# Designing a minibinder for a cyclophilin-like protein

The target is a cyclophilin-like domain-containing protein from Lacticaseibacillus manihotivorans.

Target sequence: MLLIVGGHSLFQSRHTITNPSQQHNKKINSTEPAANNNQMKITVNNRTIEATMADNSSAKAFLDWLDEGDQTLTLEDFEGMEKVGNLHKQFPTNDTPTNTEAGDLILYQGNKFVMYYGHNSWNFTRLGKMEGISATELKQLLGRGNVTVTLEHN

Starting binder sequence: VSEETLRLAREFAERYAKPFRPARTPMSEGAREEARRVLREAGVDPDTFTEDGLRNFLRALRFSQ

Predicted structure:
Amino acid sequence: MLLIVGGHSLFQSRHTITNPSQQHNKKINSTEPAANNNQMKITVNNRTIEATMADNSSAKAFLDWLDEGDQTLTLEDFEGMEKVGNLHKQFPTNDTPTNTEAGDLILYQGNKFVMYYGHNSWNFTRLGKMEGISATELKQLLGRGNVTVTLEHN
Amino acid sequence: VSEETLRLAREFAERYAKPFRPARTPMSEGAREEARRVLREAGVDPDTFTEDGLRNFLRALRFSQ
Repeated sequence: MLLIVGGHSLFQSRHTITNPSQQHNKKINSTEPAANNNQMKITVNNRTIEATMADNSSAKAFLDWLDEGDQTLTLEDFEGMEKVGNLHKQFPTNDTPTNTEAGDLILYQGNKFVMYYGHNSWNFTRLGKMEGISATELKQLLGRGNVTVTLEHN
Repeated sequence: VSEETLRLAREFAERYAKPFRPARTPMSEGAREEARRVLREAGVDPDTFTEDGLRNFLRALRFSQ
């Protein structure tokens, strides 16, 4: 199935499937390691950051939610290491022992979105990782107080 | 201290023994004292917590709703 927002009957029905072989039978629908379906865009202060989302049921549910519409969240700072905001929706969790670093995206308790710019150790669910931004740049971009972010599935 | 705060304090005391290694981002003194105070008010000994435990307890308090 080709994912076409512009109408189901126009663009979507030919994707079908991918075998590990040559993409021969599912040329545009196959997913190789460069999976652009797992990309999320985060907009903060007019800067756009690409994030690569994790291969787990939590991240998949999160992206499916973004397919229903872009989301704007207000995130609060916690202890100079993360920005956290309520999703007002419960997502599946996949908590594991986790050591965070700048750029990590976390689902906390199934209903909170967290952007890390520091280090914490806890049982968290990984949603993904921000790309192309250094820890210093990210800290400066997010600032000391609340930050408003817009999330969209690429 | 709300009933939800008491529940969180007990849950964290039961679930999280001091097995976590220290966090690399230091907890602020104000936050540490807040976490310790709330735990004491809930009847939980804060000295049984690592700094990671205190930080993550305080995080749960502030963002549980």

All structures and binding outcomes here are predictions from modeled target–binder complexes, not measurements.

## The binder's third helix and neighboring loops

Does Leu58Met + Gln65Met in the binder improve, impair or maintain binding? It likely maintains it. Position 58 lies in helix 3 and position 65 ends the chain. Neither the starting binder nor this variant settles reliably on the target, so there are no contacts to interpret. The starting sequence remains the working design.

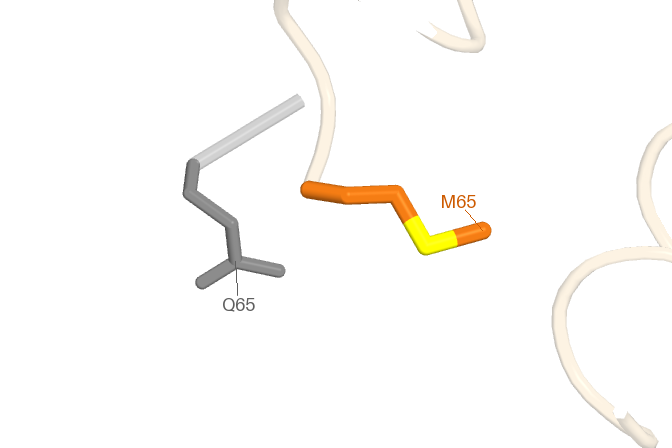
Gln65Met is shown with no target residue close enough to draw; in close-ups, old side chains are gray, new ones orange and target residues blue. Throughout, dashed lines are the polar contacts of just the one model drawn; the text goes by what most predictions agree on, which may be fewer bonds.

What effect does Phe20Leu + Asp52Lys have on affinity? Predicted affinity decreases. This step removes an aromatic ring from the loop after helix 1 and reverses a charge in helix 3. With the binder's placement still uncertain, contacts cannot explain the loss, and either substitution could be responsible. Both are dropped.

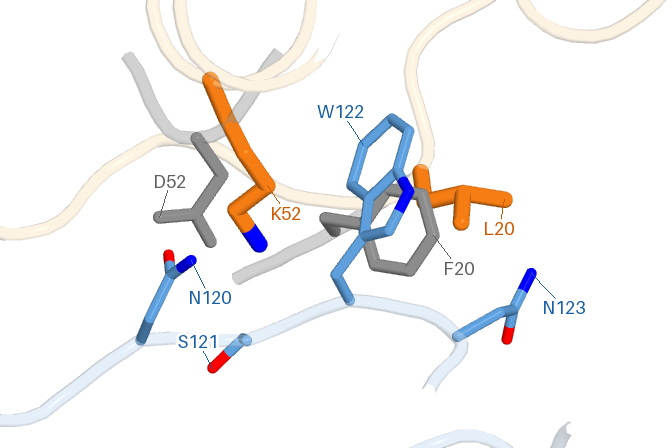
Phe20Leu + Asp52Lys is shown with target Asn120, Ser121, Trp122 and Asn123.

How does Phe63Lys look for binding? Poor: modeled binding deteriorates. A flexible, charged side chain replaces a hydrophobic ring at the end of helix 3. The ring may offer useful packing surface, but neither version docks convincingly enough to show it. Phe63 stays.

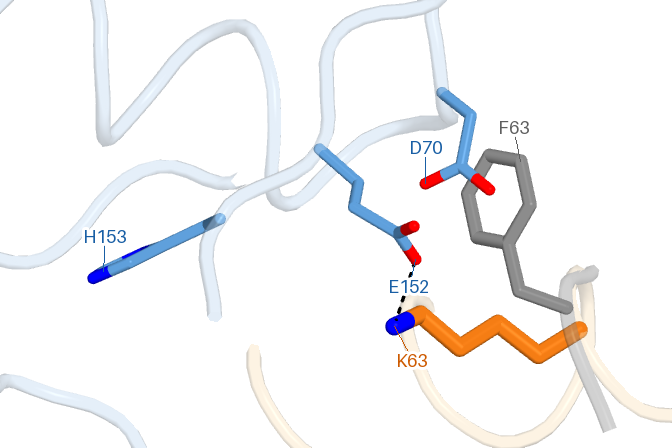
Phe63Lys is shown with target Asp70, Glu152 and His153, with the old binder laid onto the new pose.

Relative to the working design, would Asp52Thr be expected to raise or lower binding? Raise it, most likely. The binder now takes up a well-defined position, with Thr52 of helix 3 resting against target Ser121. Threonine is small and uncharged, so it may sit against this polar loop more easily than aspartate, whose charge is costly to shield from water. Asp52Thr enters the working design.

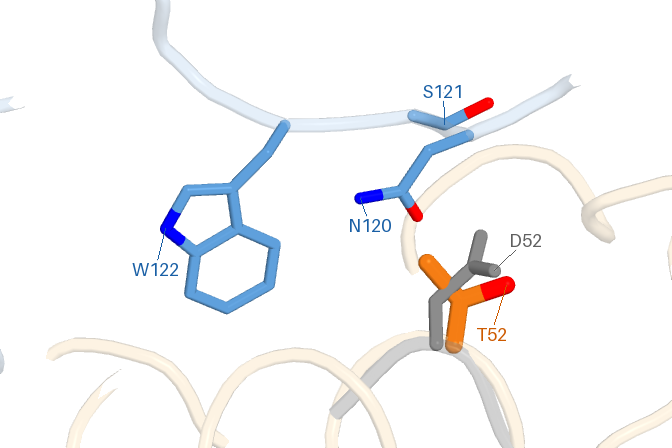
Asp52Thr is shown with target Asn120, Ser121 and Trp122, with the old binder laid onto the new pose.

## Around the target's Ser121 and Trp122

After Phe20Leu + Asn56His, does the binder hold the target more or less avidly? Less avidly, the prediction suggests. In the working design, Phe20 packs against target Ser121 and Trp122. Asn56, in helix 3, also lies against Trp122 and forms hydrogen bonds to target Asn120 and the backbone of Ser121.

The variant has no dependable binding position. Leucine lacks the flat ring of phenylalanine, and the bulkier histidine may not reproduce the hydrogen bonds of a compact amide. Either could upset this patch, and neither is kept.

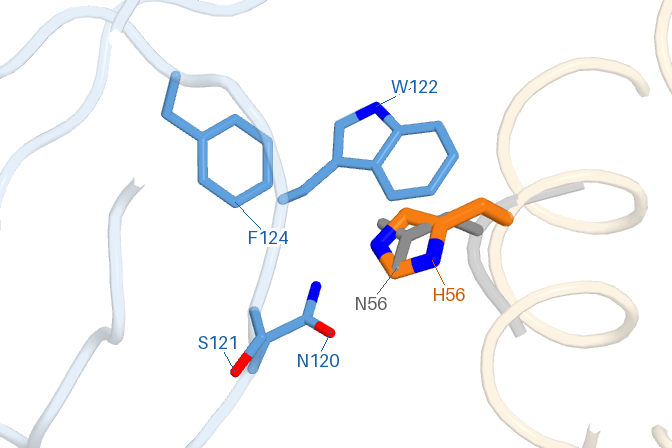
Asn56His is shown with target Asn120, Ser121, Trp122 and Phe124.

Might the Arg21Leu variant be expected to bind more poorly? No; binding should be similar. The binder's loop residue Arg21 lies against target Asn99, and leucine keeps that contact while also reaching Ser121. The positive charge therefore seems dispensable, and the added packing brings no clear benefit. The working design keeps Arg21.

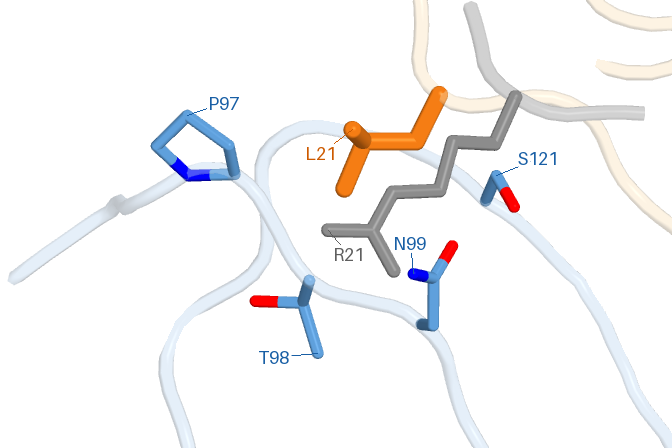
Arg21Leu is shown with target Pro97, Thr98, Asn99 and Ser121.

Is binding improved, impaired or maintained by Phe20Tyr + Ser64Glu? It is likely impaired, and the binder's placement becomes uncertain again. Tyrosine adds a hydroxyl to the ring that packs against target Ser121 and Trp122. Glutamate adds bulk and negative charge to the binder's tail, where Ser64 has no lasting contact at this stage. The hydroxyl may fit badly, but the two effects cannot be separated. The pair is discarded.

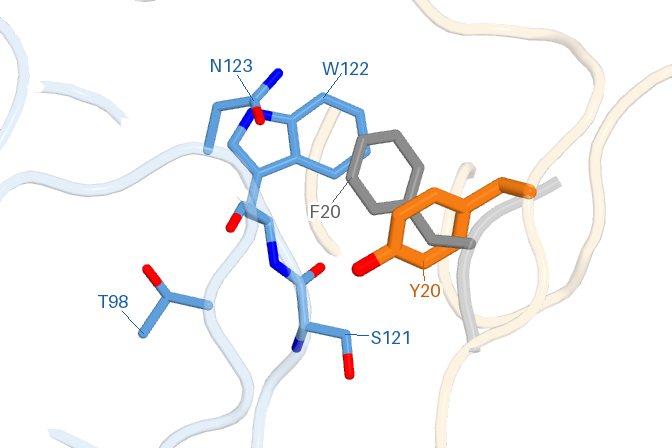
Phe20Tyr is shown with target Thr98, Ser121, Trp122 and Asn123, with the variant laid onto the earlier design's pose.

What does Pro22Asp + Gly53Thr do to affinity? Computed affinity increases. Before and after, loop position 22 only grazes target Ser121, and position 53 in helix 3 only grazes Trp122. The new contacts arise elsewhere: the binder's Phe20 reaches target Pro97, and its Ser64 forms a hydrogen bond to target Gln109.

Removing proline may let the loop adjust, while replacing flexible glycine may steady the helix. These are inferences, and neither substitution can claim the gain alone. Both join Thr52 in the working design.

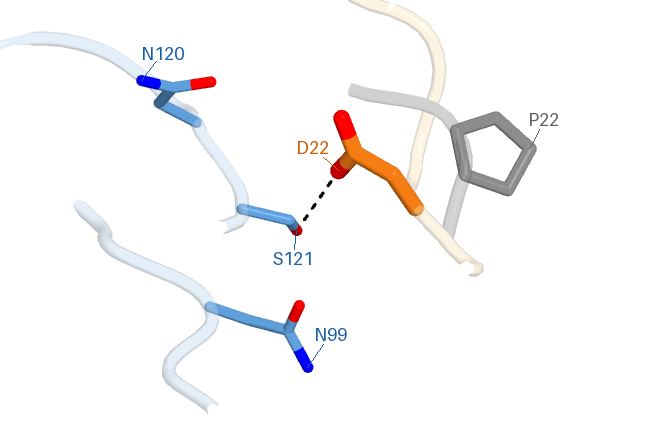
Pro22Asp is shown with target Asn99, Asn120 and Ser121.

Does Phe20Pro + Ala23Gly look promising for binding? No; predicted binding deteriorates. Phe20 spreads across target Pro97, Ser121, Trp122 and Asn123, whereas proline holds none of them steadily. Glycine likewise gives up the light touch of Ala23 on Ser121. Losing the ring is a plausible cause, though both substitutions also change which shapes the binder's loop can adopt. Neither is carried forward.

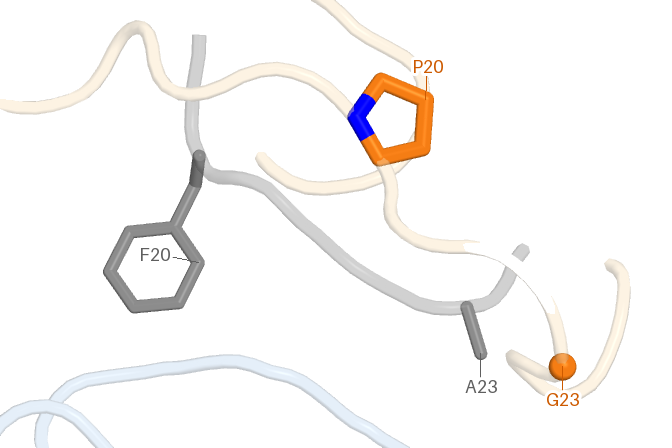
Phe20Pro + Ala23Gly is shown with the old binder laid onto the new pose and no target residue close enough to draw.

## The target's Phe78 strand and the binder's long loop

Would Leu58Ser + Arg59Ser be expected to raise or lower binding against the working design? Lower it, most likely, and by a wide margin. Both helix 3 residues normally cover target Phe78. Arg59 also packs against target Tyr108 and Phe124 and makes a salt bridge with Glu82.

Arginine suits such a site because it can lie along aromatic rings while pairing its charge with an acid. Serine is too short to do either, or to replace leucine's hydrophobic surface, and the variant no longer docks reliably. The share of each substitution is unknown, and both are rejected.

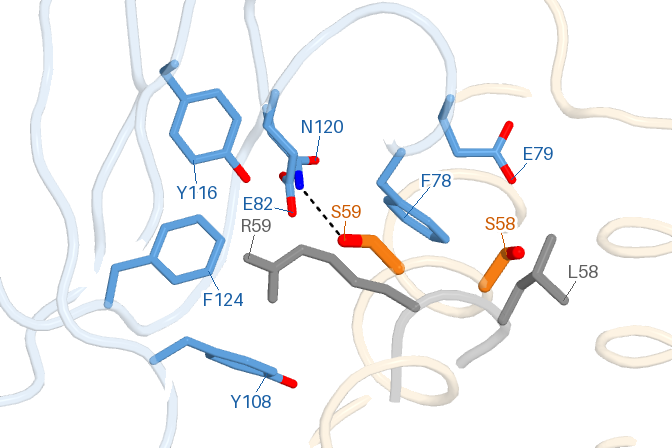
Leu58Ser + Arg59Ser is shown with target Phe78, Glu79, Glu82, Tyr108, Tyr116, Asn120 and Phe124.

With Ala17Arg, is the target bound more or less avidly? Apparently neither; modeled binding looks unchanged. Position 17 lies in the loop just after helix 1, and neither alanine nor arginine engages the target consistently. A long, charged side chain seems to be tolerated here without finding a partner. Ala17 is retained.

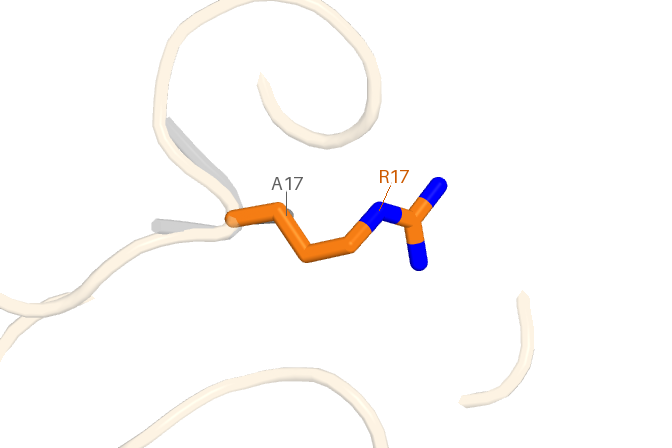
Ala17Arg is shown with no target residue near enough to draw.

Should poorer binding be expected from Phe20Tyr + Arg62Leu? Yes, poorer binding is predicted. Tyr20 keeps contact with target Trp122 and Asn123 and gains a hydrogen bond to Asn123, but loses the packing of Phe20 against Pro97 and Ser121. In helix 3, Leu62 rests on target Phe78 as Arg62 does.

The new hydrogen bond may be a poor trade for the lost packing, although removing arginine's charge near the acidic residues flanking Phe78 could also matter. The working design is unchanged.

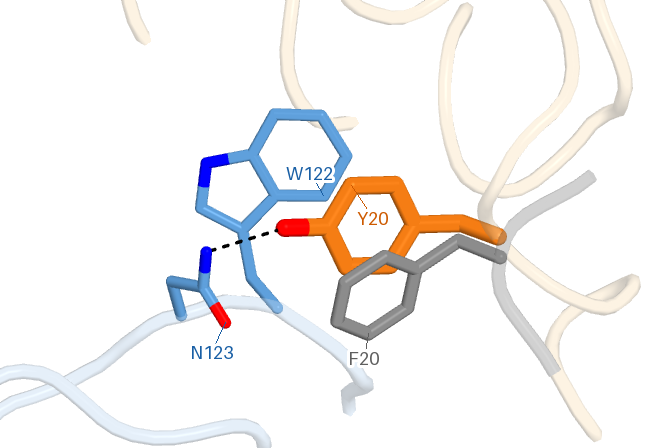
Phe20Tyr is shown with target Trp122 and Asn123, with the old binder laid onto the new pose.

Will Thr53Trp + Leu58Tyr improve, impair or maintain binding? It will likely maintain it. Trp53 packs against target Trp122, which threonine only brushes, and Tyr58 takes over leucine's contact with target Phe78. The binder's Arg62 also gains a salt bridge with target Glu76. These helix 3 positions appear to have room for large rings, but the contacts do not explain why no benefit follows. The pair is not adopted.

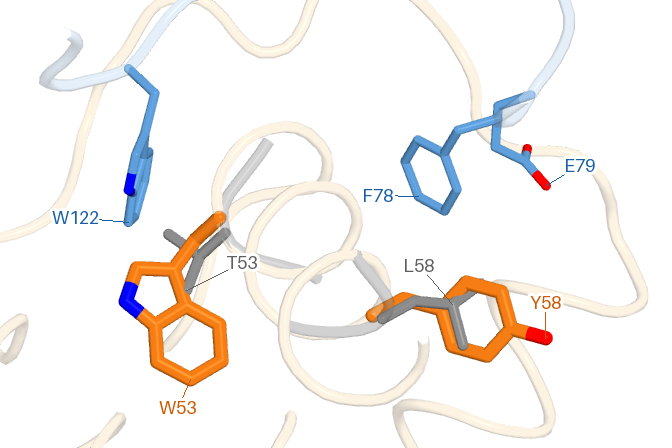
Thr53Trp + Leu58Tyr is shown with target Phe78, Glu79 and Trp122.

How is affinity affected by Asp22Gln + Ser64Leu? Predicted affinity falls. Gln22 skims target Asn99 and Ser121, little more than Asp22 does at Ser121 alone. In the binder's tail, leucine lacks serine's hydroxyl, and the hydrogen bond to target Gln109 disappears. That loss may contribute, as may the longer, neutral side chain at 22. A new salt bridge from the binder's Arg62 to target Glu79 does not appear to compensate, so Asp22 and Ser64 stay.

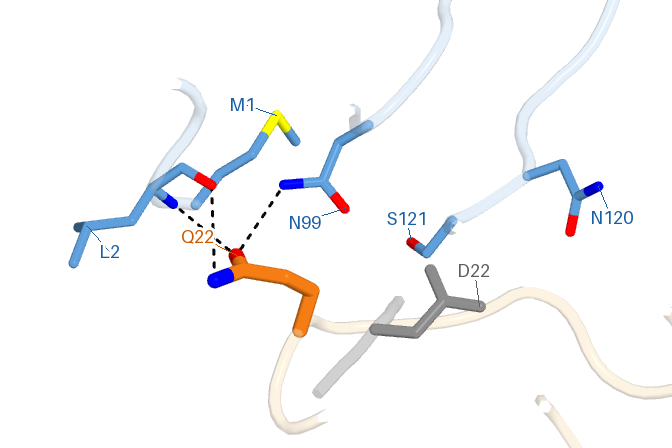
Asp22Gln is shown with target Met1, Leu2, Asn99, Asn120 and Ser121.

What is the outlook for binding with Pro19Gln + Glu33Ala? Very promising: computed binding improves greatly. Pro19 has no lasting target contact, and Gln19 only just reaches target Asn123. Position 33, in helix 2, stays clear of the target either way. Further along the loop, the binder's Arg24 gains a hydrogen bond to target His119.

The substituted residues' own contacts do not explain so large a gain. Removing proline may help the loop settle, and alanine may stabilize helix 2, but neither is tested alone. Both become part of the working design.

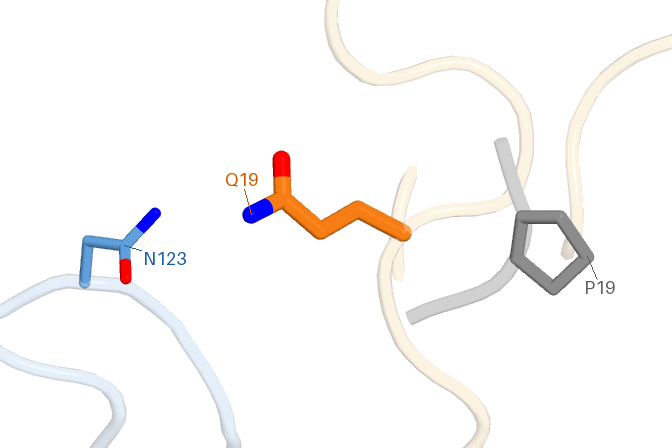
Pro19Gln is shown with target Asn123.

Compared with the working design, should Ala31Leu + Phe63Tyr raise or lower binding? Lower it sharply, according to the prediction. In helix 2, Leu31 presses against target Glu79, which alanine hardly reaches. Phe63 packs against target Glu76, Phe78, Val84 and Lys112, and its backbone forms a hydrogen bond to Lys112. Tyr63 keeps only the packing with Val84 and Lys112.

The binder's loop suffers too: Asp22 loses its packing and the hydrogen bond it now makes with target Ser121, and Arg24 stops packing against target His119, although Thr52 gains contact with target Trp122. An awkward hydroxyl at 63 or extra bulk at 31 may shift the whole binder. Neither substitution is kept.

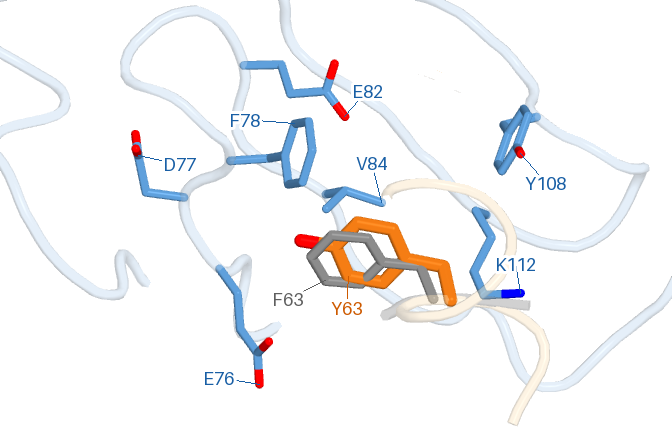
Phe63Tyr is shown with target Glu76, Asp77, Phe78, Glu82, Val84, Tyr108 and Lys112.

## What the target wants from a binder

The best design carries Pro19Gln + Pro22Asp + Glu33Ala + Asp52Thr + Gly53Thr. It is predicted to bind far better than the starting sequence, and its modeled interface is well defined.

Final binder sequence: VSEETLRLAREFAERYAKQFRDARTPMSEGARAEARRVLREAGVDPDTFTETTLRNFLRALRFSQ

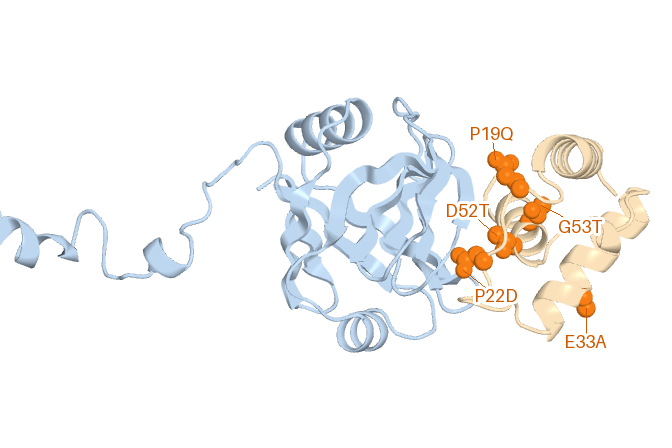
The final complex is shown with the target in pale blue, the binder in pale orange and the side chains that differ from the start as orange spheres.

The predictions favor covering two aromatic patches on the target. Around target Trp122, the binder packs Phe12, Tyr16, Phe20, Thr53 and Asn56. Phenylalanine is the favored choice at 20: every variant with leucine, tyrosine or proline there fares worse, though always alongside another substitution. At 52, the models favor small, neutral threonine over aspartate.

Around target Phe78, the binder packs Arg55, Leu58, Arg59, Arg62 and Phe63. The models favor a sizable, largely hydrophobic side chain at 58, an arginine at 59 to pair with target Glu82, and phenylalanine at 63.

Polar side chains secure these patches. The binder's Arg55 and Asn56 form hydrogen bonds to target Asn120, and its Asn56 and Asp22 to Ser121. Binder Arg24 bonds to target His119 and the backbone of Thr100, and Thr25 to the backbone of His119. Binder Ser28 bonds to target Glu79, and Ser64 to Gln109.

The predictions argue against lysine at 63, serines at 58 and 59 together, and leucine at 31 combined with tyrosine at 63. Replacing Asn56 or Ser64 also looks risky, on the evidence of paired substitutions. They favor the variants that remove proline at 19 and 22, while extra contacts alone, as with leucine at 21 or large rings at 53 and 58, bring no predicted gain.